Fitting a helical minibinder to a bacterial acylphosphatase

This site poses a problem of mixed chemistry. Exposed nonpolar side chains lie among loops and positively charged arginine and lysine side chains. Covering the nonpolar groups can pay for binding, but covering a charge or a backbone polar group costs energy unless something replaces the water it loses. A binder has to strike that balance with side chains that also fit the available space.

The target is a bacterial acylphosphatase, with this sequence: MSTDGKTIRVVIRGRVQGVSYRAWTKKQADRHGVAGWVRNLPDRTVEALFSGPAEAVDALLAACRRGPFAARVDGIEVSEEAEPAPGAGFNIRA

The starting design is a helical minibinder of 87 residues: SKKLERLFIRIIRRLIRLYRRTGDAREVLRRFFNAIRRVSDKEYLRAVYLFIKILEKNGISYKIFKGEDEHIYDFLKNVYEKYVKNE

Here is the predicted structure of the unmutated complex.
Amino acid sequence: MSTDGKTIRVVIRGRVQGVSYRAWTKKQADRHGVAGWVRNLPDRTVEALFSGPAEAVDALLAACRRGPFAARVDGIEVSEEAEPAPGAGFNIRA
Amino acid sequence: SKKLERLFIRIIRRLIRLYRRTGDAREVLRRFFNAIRRVSDKEYLRAVYLFIKILEKNGISYKIFKGEDEHIYDFLKNVYEKYVKNE
């Protein structure tokens, strides 16, 4: 029953900019088959949209709570979104 | 601080002994970054700088981490190029 699609928007706080977090996130998303995007925000957080099979999105979110070794993730705010990500694939945005 | 710097050096020396005993570069990375996860951003950069510098002083290049994690390798390479190479 975990085959239903899920789209979440996340805001990731901590030492998450300047530590390859966005590149790492794209690699994780591609590995899990999750569409969406990730970007740095001016307030030093990282924002992302994850869209795909619910199990894949949940796995990606779990990985993001750890992050790459260089990062320190202090918290992740999660919001469910009604609209899936436009298009296929996962991209780093400005 | 000098006290925190001495702690970083002690940790790094312990990890070098682990590497020489086991050859396990991934475990060295895991332990190092776990140990410094909660320090301030300033002390974090200092610790990573010291890690690379002390490894090199002991005949161990940061390049041993190539292939263990591409993102960490790229990060270490960037710190080396920016802060260590030109000293």

Every structure and every change in binding described here comes from computation, and none has been measured at the bench. Each variant is made from the current lead, the best design so far, and compared with it. At the outset the lead is the starting design, which the model cannot place on the target with confidence.

The first variant, p.Phe33Trp, is a poorer predicted binder. Position 33 lies in the binder's second helix, and the edit replaces a benzene ring with a larger indole that carries a polar NH. Neither version has a dependable placement on the target, so there are no contacts to explain the decline. Phe33 stays.

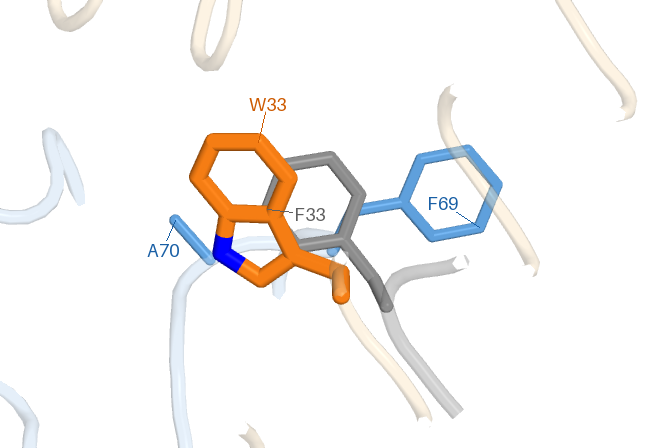
The p.Phe33Trp edit near target Phe69 and Ala70, with the old side chain in gray, the new one in orange and target residues in blue. Dashes in these pictures mark polar contacts in a single prediction; the text counts only contacts that most of the models share.

With p.Tyr44Phe, in the binder's third helix, the design is more likely to bind, by the model. The complex now takes on a definite arrangement, in which binder Phe44 rests against target Arg15 and Ala70. The edit removes only a hydroxyl group. A plausible reading is that the plain ring suits the alanine methyl and the flat face or carbon stem of the arginine, whereas a hydroxyl would need extra room and a hydrogen-bonding partner. This variant becomes the current lead.

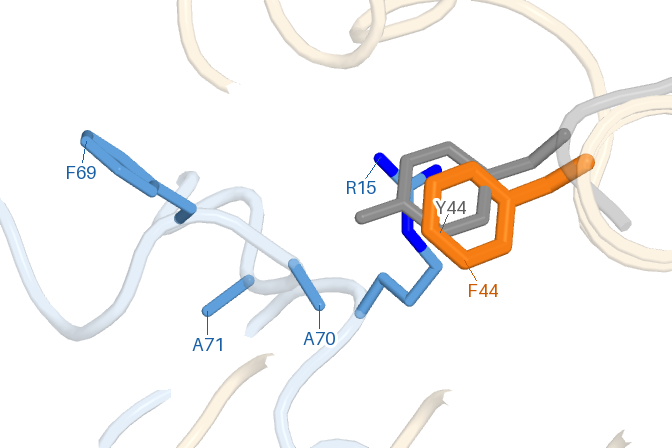
The p.Tyr44Phe edit, shown with target Arg15, Phe69, Ala70 and Ala71.

The same chemical change in the fourth helix, p.Tyr62Phe, leaves predicted binding about where it was. Neither ring at binder position 62 keeps a contact with the target. Losing a hydroxyl evidently matters according to where it sits, and the lead retains Tyr62.

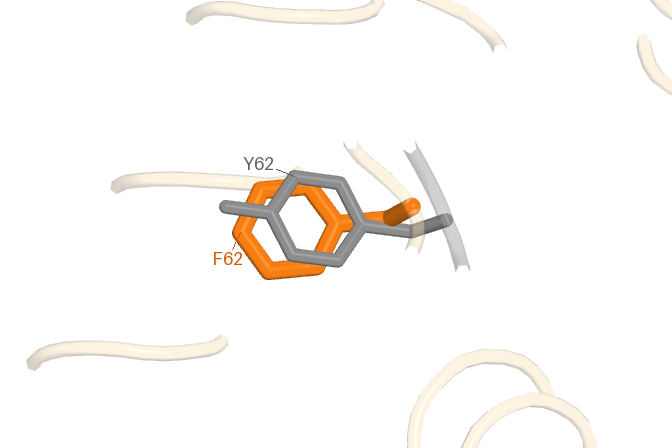
The p.Tyr62Phe edit, with no target residue near enough to draw.

For p.Ile72Trp, the modelled interaction gets much weaker. In the lead, Ile72 of the binder's fifth helix lies against Phe69 and Ala70 in a target loop. With tryptophan there, the model loses confidence in the whole arrangement. Both side chains are hydrophobic, so the likely trouble is size and shape: a broad, rigid indole may hold apart surfaces that isoleucine allows to meet. The edit is dropped.

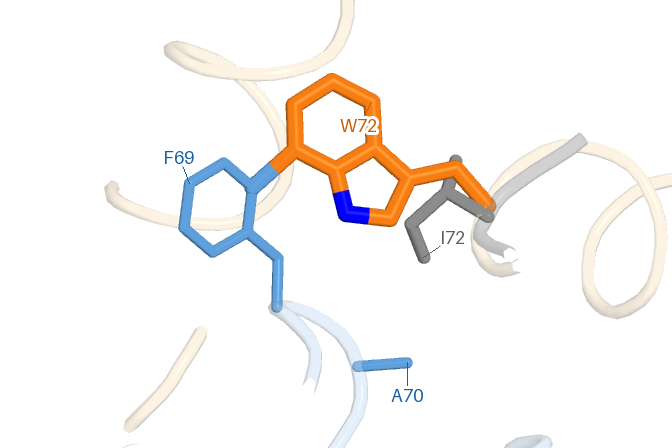
The p.Ile72Trp edit beside target Phe69 and Ala70.

Next, p.Arg37Phe is computed to be unfavorable. Binder Arg37 sits in the loop after the second helix and does three jobs. Its backbone forms a hydrogen bond with target Arg15, it makes another to the backbone of target Ala71, and it packs against target Arg72. The phenylalanine variant has no reliable docking. A phenyl ring cannot donate a conventional hydrogen bond, so losing the link to Ala71 is a reasonable suspect. Arg37 is kept.

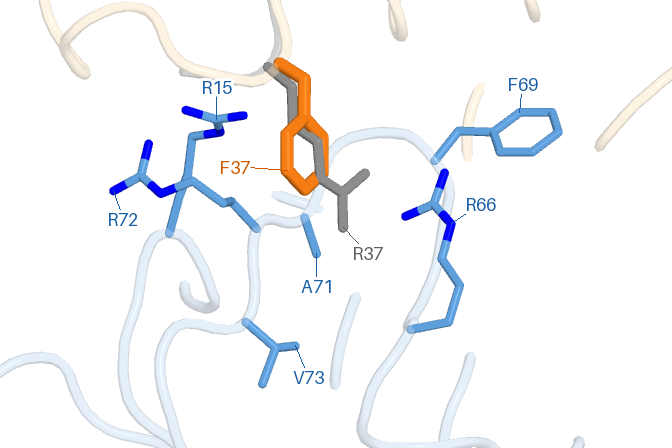
The p.Arg37Phe edit among target Arg15, Arg66, Phe69, Ala71, Arg72 and Val73.

Back in the second helix, p.Phe33Val makes the design far less likely to bind, by the model. The current lead shows what the starting design could not: binder Phe33 lies on target Phe69 and Ala70. With valine, the placement becomes uncertain. The short, branched side chain probably cannot cover the same surface. Since tryptophan also did worse here, though in the starting design, the position seems to need a particular fit, and it remains phenylalanine.

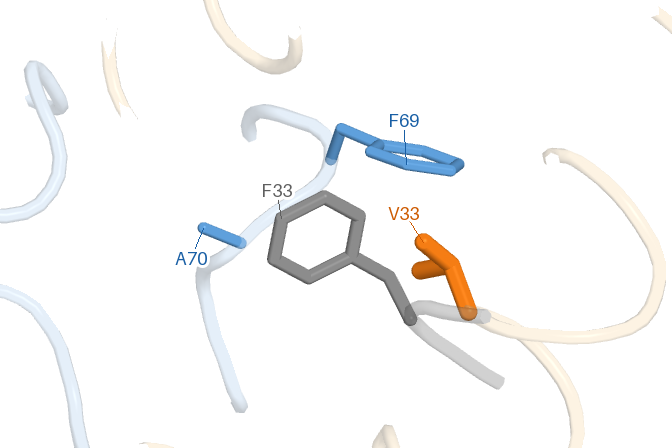
The p.Phe33Val edit, with target Phe69 and Ala70.

The variant p.Phe44Met is a much poorer predicted binder. The binder's ring had been resting on target Arg15 and Ala70, and without it the model no longer settles on a complex. Methionine is nonpolar and of comparable length, but it is narrow and flexible. It may be unable to supply the broad, flat face that phenylalanine presents. The lead is unchanged.

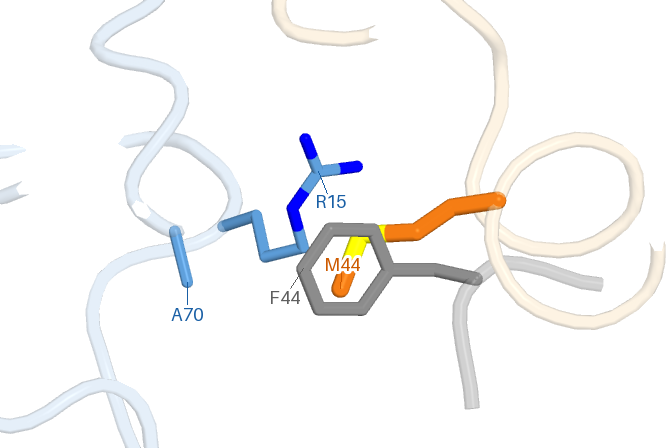
The p.Phe44Met edit next to target Arg15 and Ala70.

At the same position, p.Phe44Leu weakens the modelled interaction sharply. Again the packing on target Arg15 and Ala70 gives way to an uncertain placement. Leucine is hydrophobic and comfortable in helices, so those properties alone appear insufficient. Taken together, tyrosine, methionine and leucine suggest that binder position 44 needs an aromatic ring without a polar tip. Phe44 is retained.

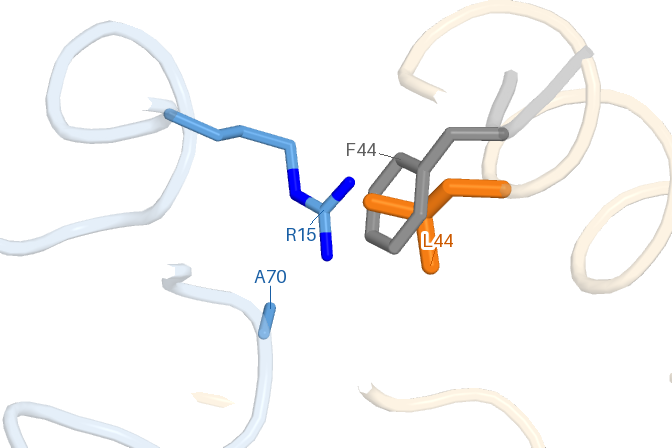
The p.Phe44Leu edit next to target Arg15 and Ala70.

With p.Arg37Trp, the design is less likely to bind, by the model. As with phenylalanine, no trustworthy arrangement remains to replace the contacts of binder Arg37 with target Arg15, Ala71 and Arg72. Tryptophan does have a hydrogen-bond donor, but it is fixed within a bulky ring. Both results fit the idea that this spot favors a long, flexible side chain that can bring a donor to the target backbone. The arginine stays.

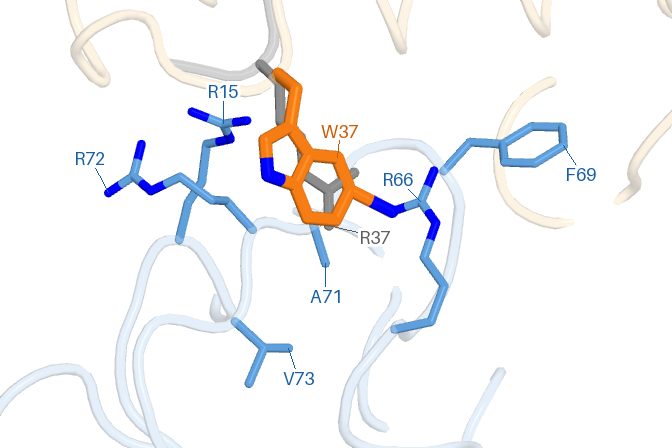
The p.Arg37Trp edit among target Arg15, Arg66, Phe69, Ala71, Arg72 and Val73.

In the binder's fifth helix, p.His71Phe is computed to be favorable. His71 makes a hydrogen bond through its backbone to target Ser20 and packs against Ala23, Trp24 and Lys27 on a target helix. Phe71 preserves all of this and adds packing against Ser20. A methyl group, an indole and the carbon stem of a lysine make a largely nonpolar surface, which probably suits a phenyl ring better than the smaller, more polar imidazole. The edit joins p.Tyr44Phe in the current lead.

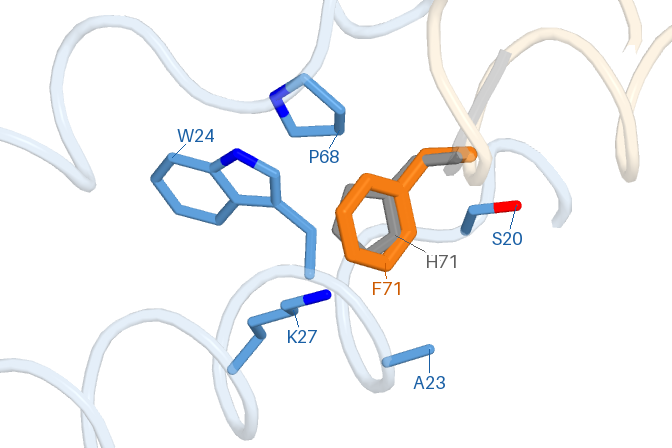
The p.His71Phe edit, shown with target Ser20, Ala23, Trp24, Lys27 and Pro68.

One residue along, p.Ile72Val gives a better predicted binder. Ile72 touches both target Phe69 and Ala70, while Val72 touches only Phe69. Elsewhere, binder Asp41 stops packing against target Arg15. The gain therefore comes with fewer contacts, and the contacts alone do not explain it. One possibility, consistent with the tryptophan result, is that space is tight and removing one carbon lets the surrounding surfaces settle together. Val72 is carried forward.

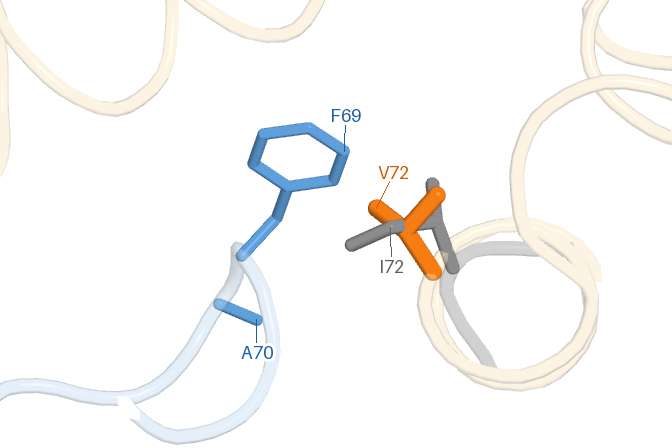
The p.Ile72Val edit beside target Phe69 and Ala70.

The edit p.Glu43Ala makes no appreciable difference to the modelled interaction. Binder position 43 is next to Phe44 in the third helix, yet neither glutamate nor alanine there holds a contact with the target. Neighbors in a helix point about a hundred degrees apart, so one can be central to an interface while the other misses it. The lead keeps Glu43.

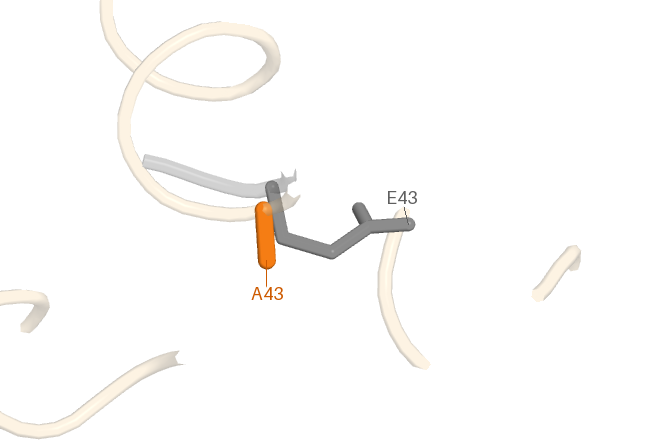
The p.Glu43Ala edit, with no target residue close enough to show.

For p.Val72Met, the computed effect is strongly unfavorable. Binder Met72 reaches target Ala70 as well as Phe69, and binder Asp41 packs against target Arg15 again. These are the very contacts that disappeared when valine improved the prediction, a useful warning against equating more contact with a better fit. Valine ranks above isoleucine, and both methionine and tryptophan fare badly, which suggests that the position favors a compact side chain branched close to the backbone. Val72 stays.

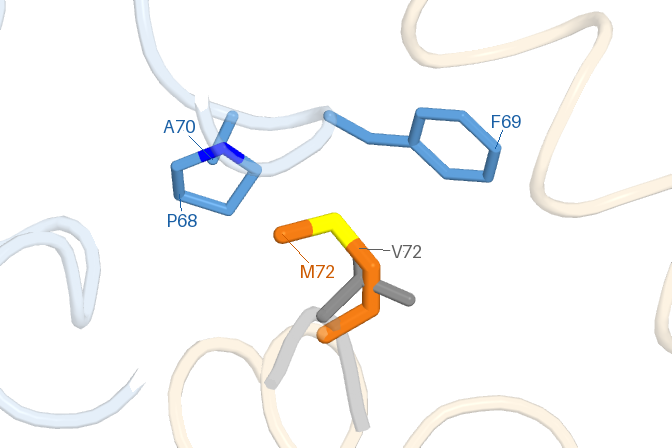
The p.Val72Met edit, with target Pro68, Phe69 and Ala70.

With p.Asn34Asp, the design is about as likely to bind as before, by the model. Asn34, in the binder's second helix, has no persistent target contact, and Asp34 only grazes target Arg66. A backbone hydrogen bond from binder Val39 to target Arg15 is also lost. Opposite charges might be expected to help, but a glancing approach in water may offer little, or the two changes may offset each other. The edit is not adopted.

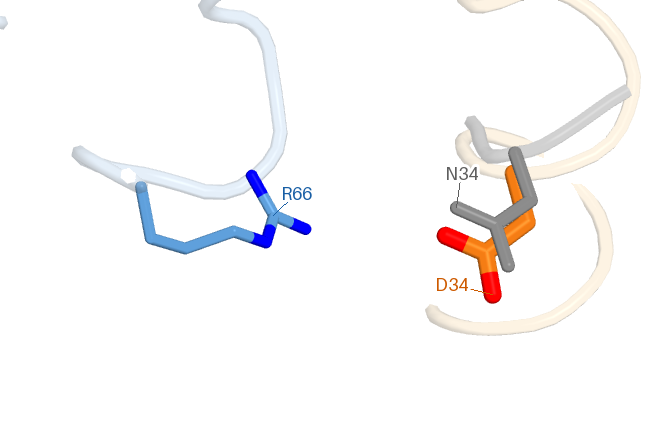
The p.Asn34Asp edit near target Arg66.

In the binder's fourth helix, p.Gly67Ala makes the modelled interaction stronger. Neither residue has a lasting contact with the target, and the only contact change is that binder Arg30 no longer packs on target Phe69, which offers no clear explanation. Alanine restricts the backbone more than glycine and generally favors a helix, so it may steady the segment leading to binder Phe71 and Val72. That remains an inference. The variant becomes the current lead.

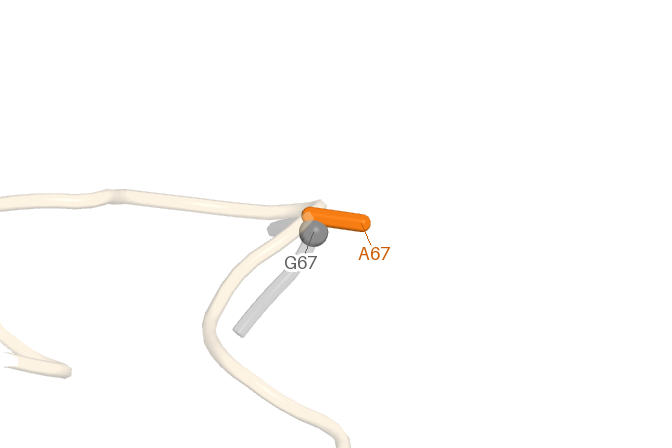
The p.Gly67Ala edit, with no target residue within drawing range.

The variant p.Val84Ile is neither a better nor a poorer predicted binder to any clear degree. Position 84 lies near the far end of the binder's fifth helix, where neither side chain engages the target. A one-carbon difference that mattered at position 72 has little effect away from the interface. Val84 is left in place.

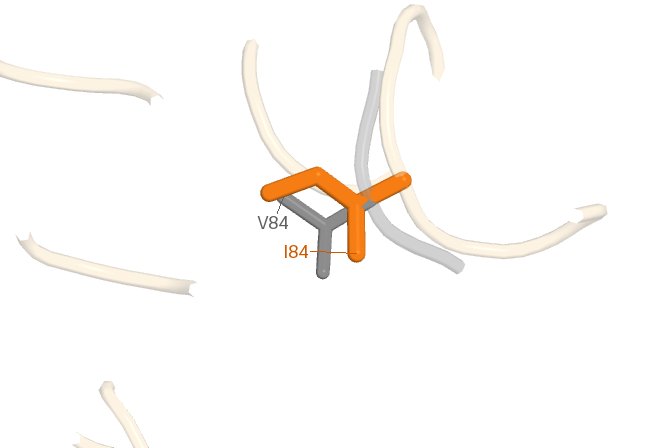
The p.Val84Ile edit, with no target residue nearby to draw.

Tried again on the lead that now includes Ala67, p.Glu43Ala is computed to be roughly neutral. As before, neither side chain at binder position 43 maintains a target contact. The glutamate's charge seems to contribute little in either background, and the edit is not carried forward.

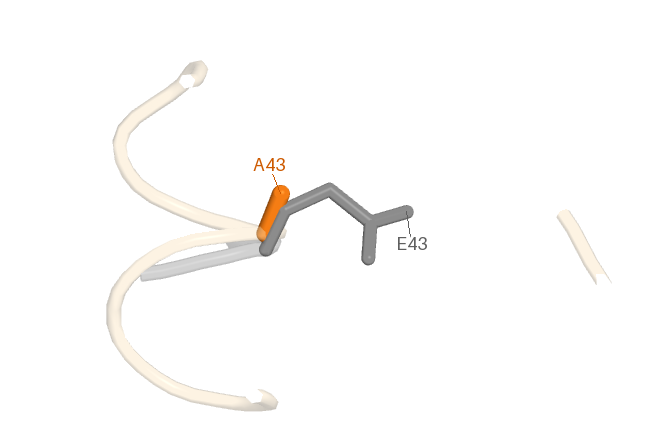
The p.Glu43Ala edit in the Ala67 background, with no target residue close enough to show.

The best design overall is p.Tyr44Phe/p.Gly67Ala/p.His71Phe/p.Ile72Val. It is a far better predicted binder than the starting design, and the model is confident of its interface.

Its sequence is: SKKLERLFIRIIRRLIRLYRRTGDAREVLRRFFNAIRRVSDKEFLRAVYLFIKILEKNGISYKIFKAEDEFVYDFLKNVYEKYVKNE

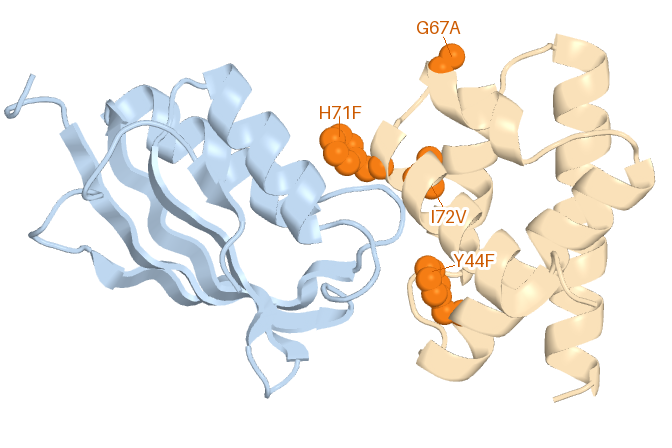
The whole final complex, with the target in pale blue, the binder in pale orange and the side chains that differ from the start as orange spheres.

The predictions favor a binder that surrounds the target's Phe69 and Ala70 with well-fitted nonpolar groups. Binder Phe33 covers both, Phe44 bridges Ala70 and Arg15, and a compact Val72 meets Phe69. Binder Arg26, Leu29 and Asp69 also pack on Phe69, while binder Phe75 covers target Gly18, Val19 and Ala70, though those positions were not varied. Against the target helix bearing Ala23, Trp24 and Lys27, the model prefers phenylalanine to histidine at binder position 71, with the backbone hydrogen bond to target Ser20 preserved. Behind the interface, it prefers alanine to glycine at binder position 67.

Around these nonpolar contacts, the predictions favor keeping binder Arg37 with its hydrogen bonds to target Arg15 and Ala71. The modelled complex also has salt bridges, untested by edits, from binder Asp41 to target Arg15 and Arg44, from binder Glu70 to target Lys27, and from binder Arg38 to target Asp74, although Arg38 sits close to the like charge of target Arg72. What the predictions advise against in the binder is an aromatic replacement at 37, valine or tryptophan at 33, a hydroxyl or a nonaromatic chain at 44, and a long or bulky side chain at 72.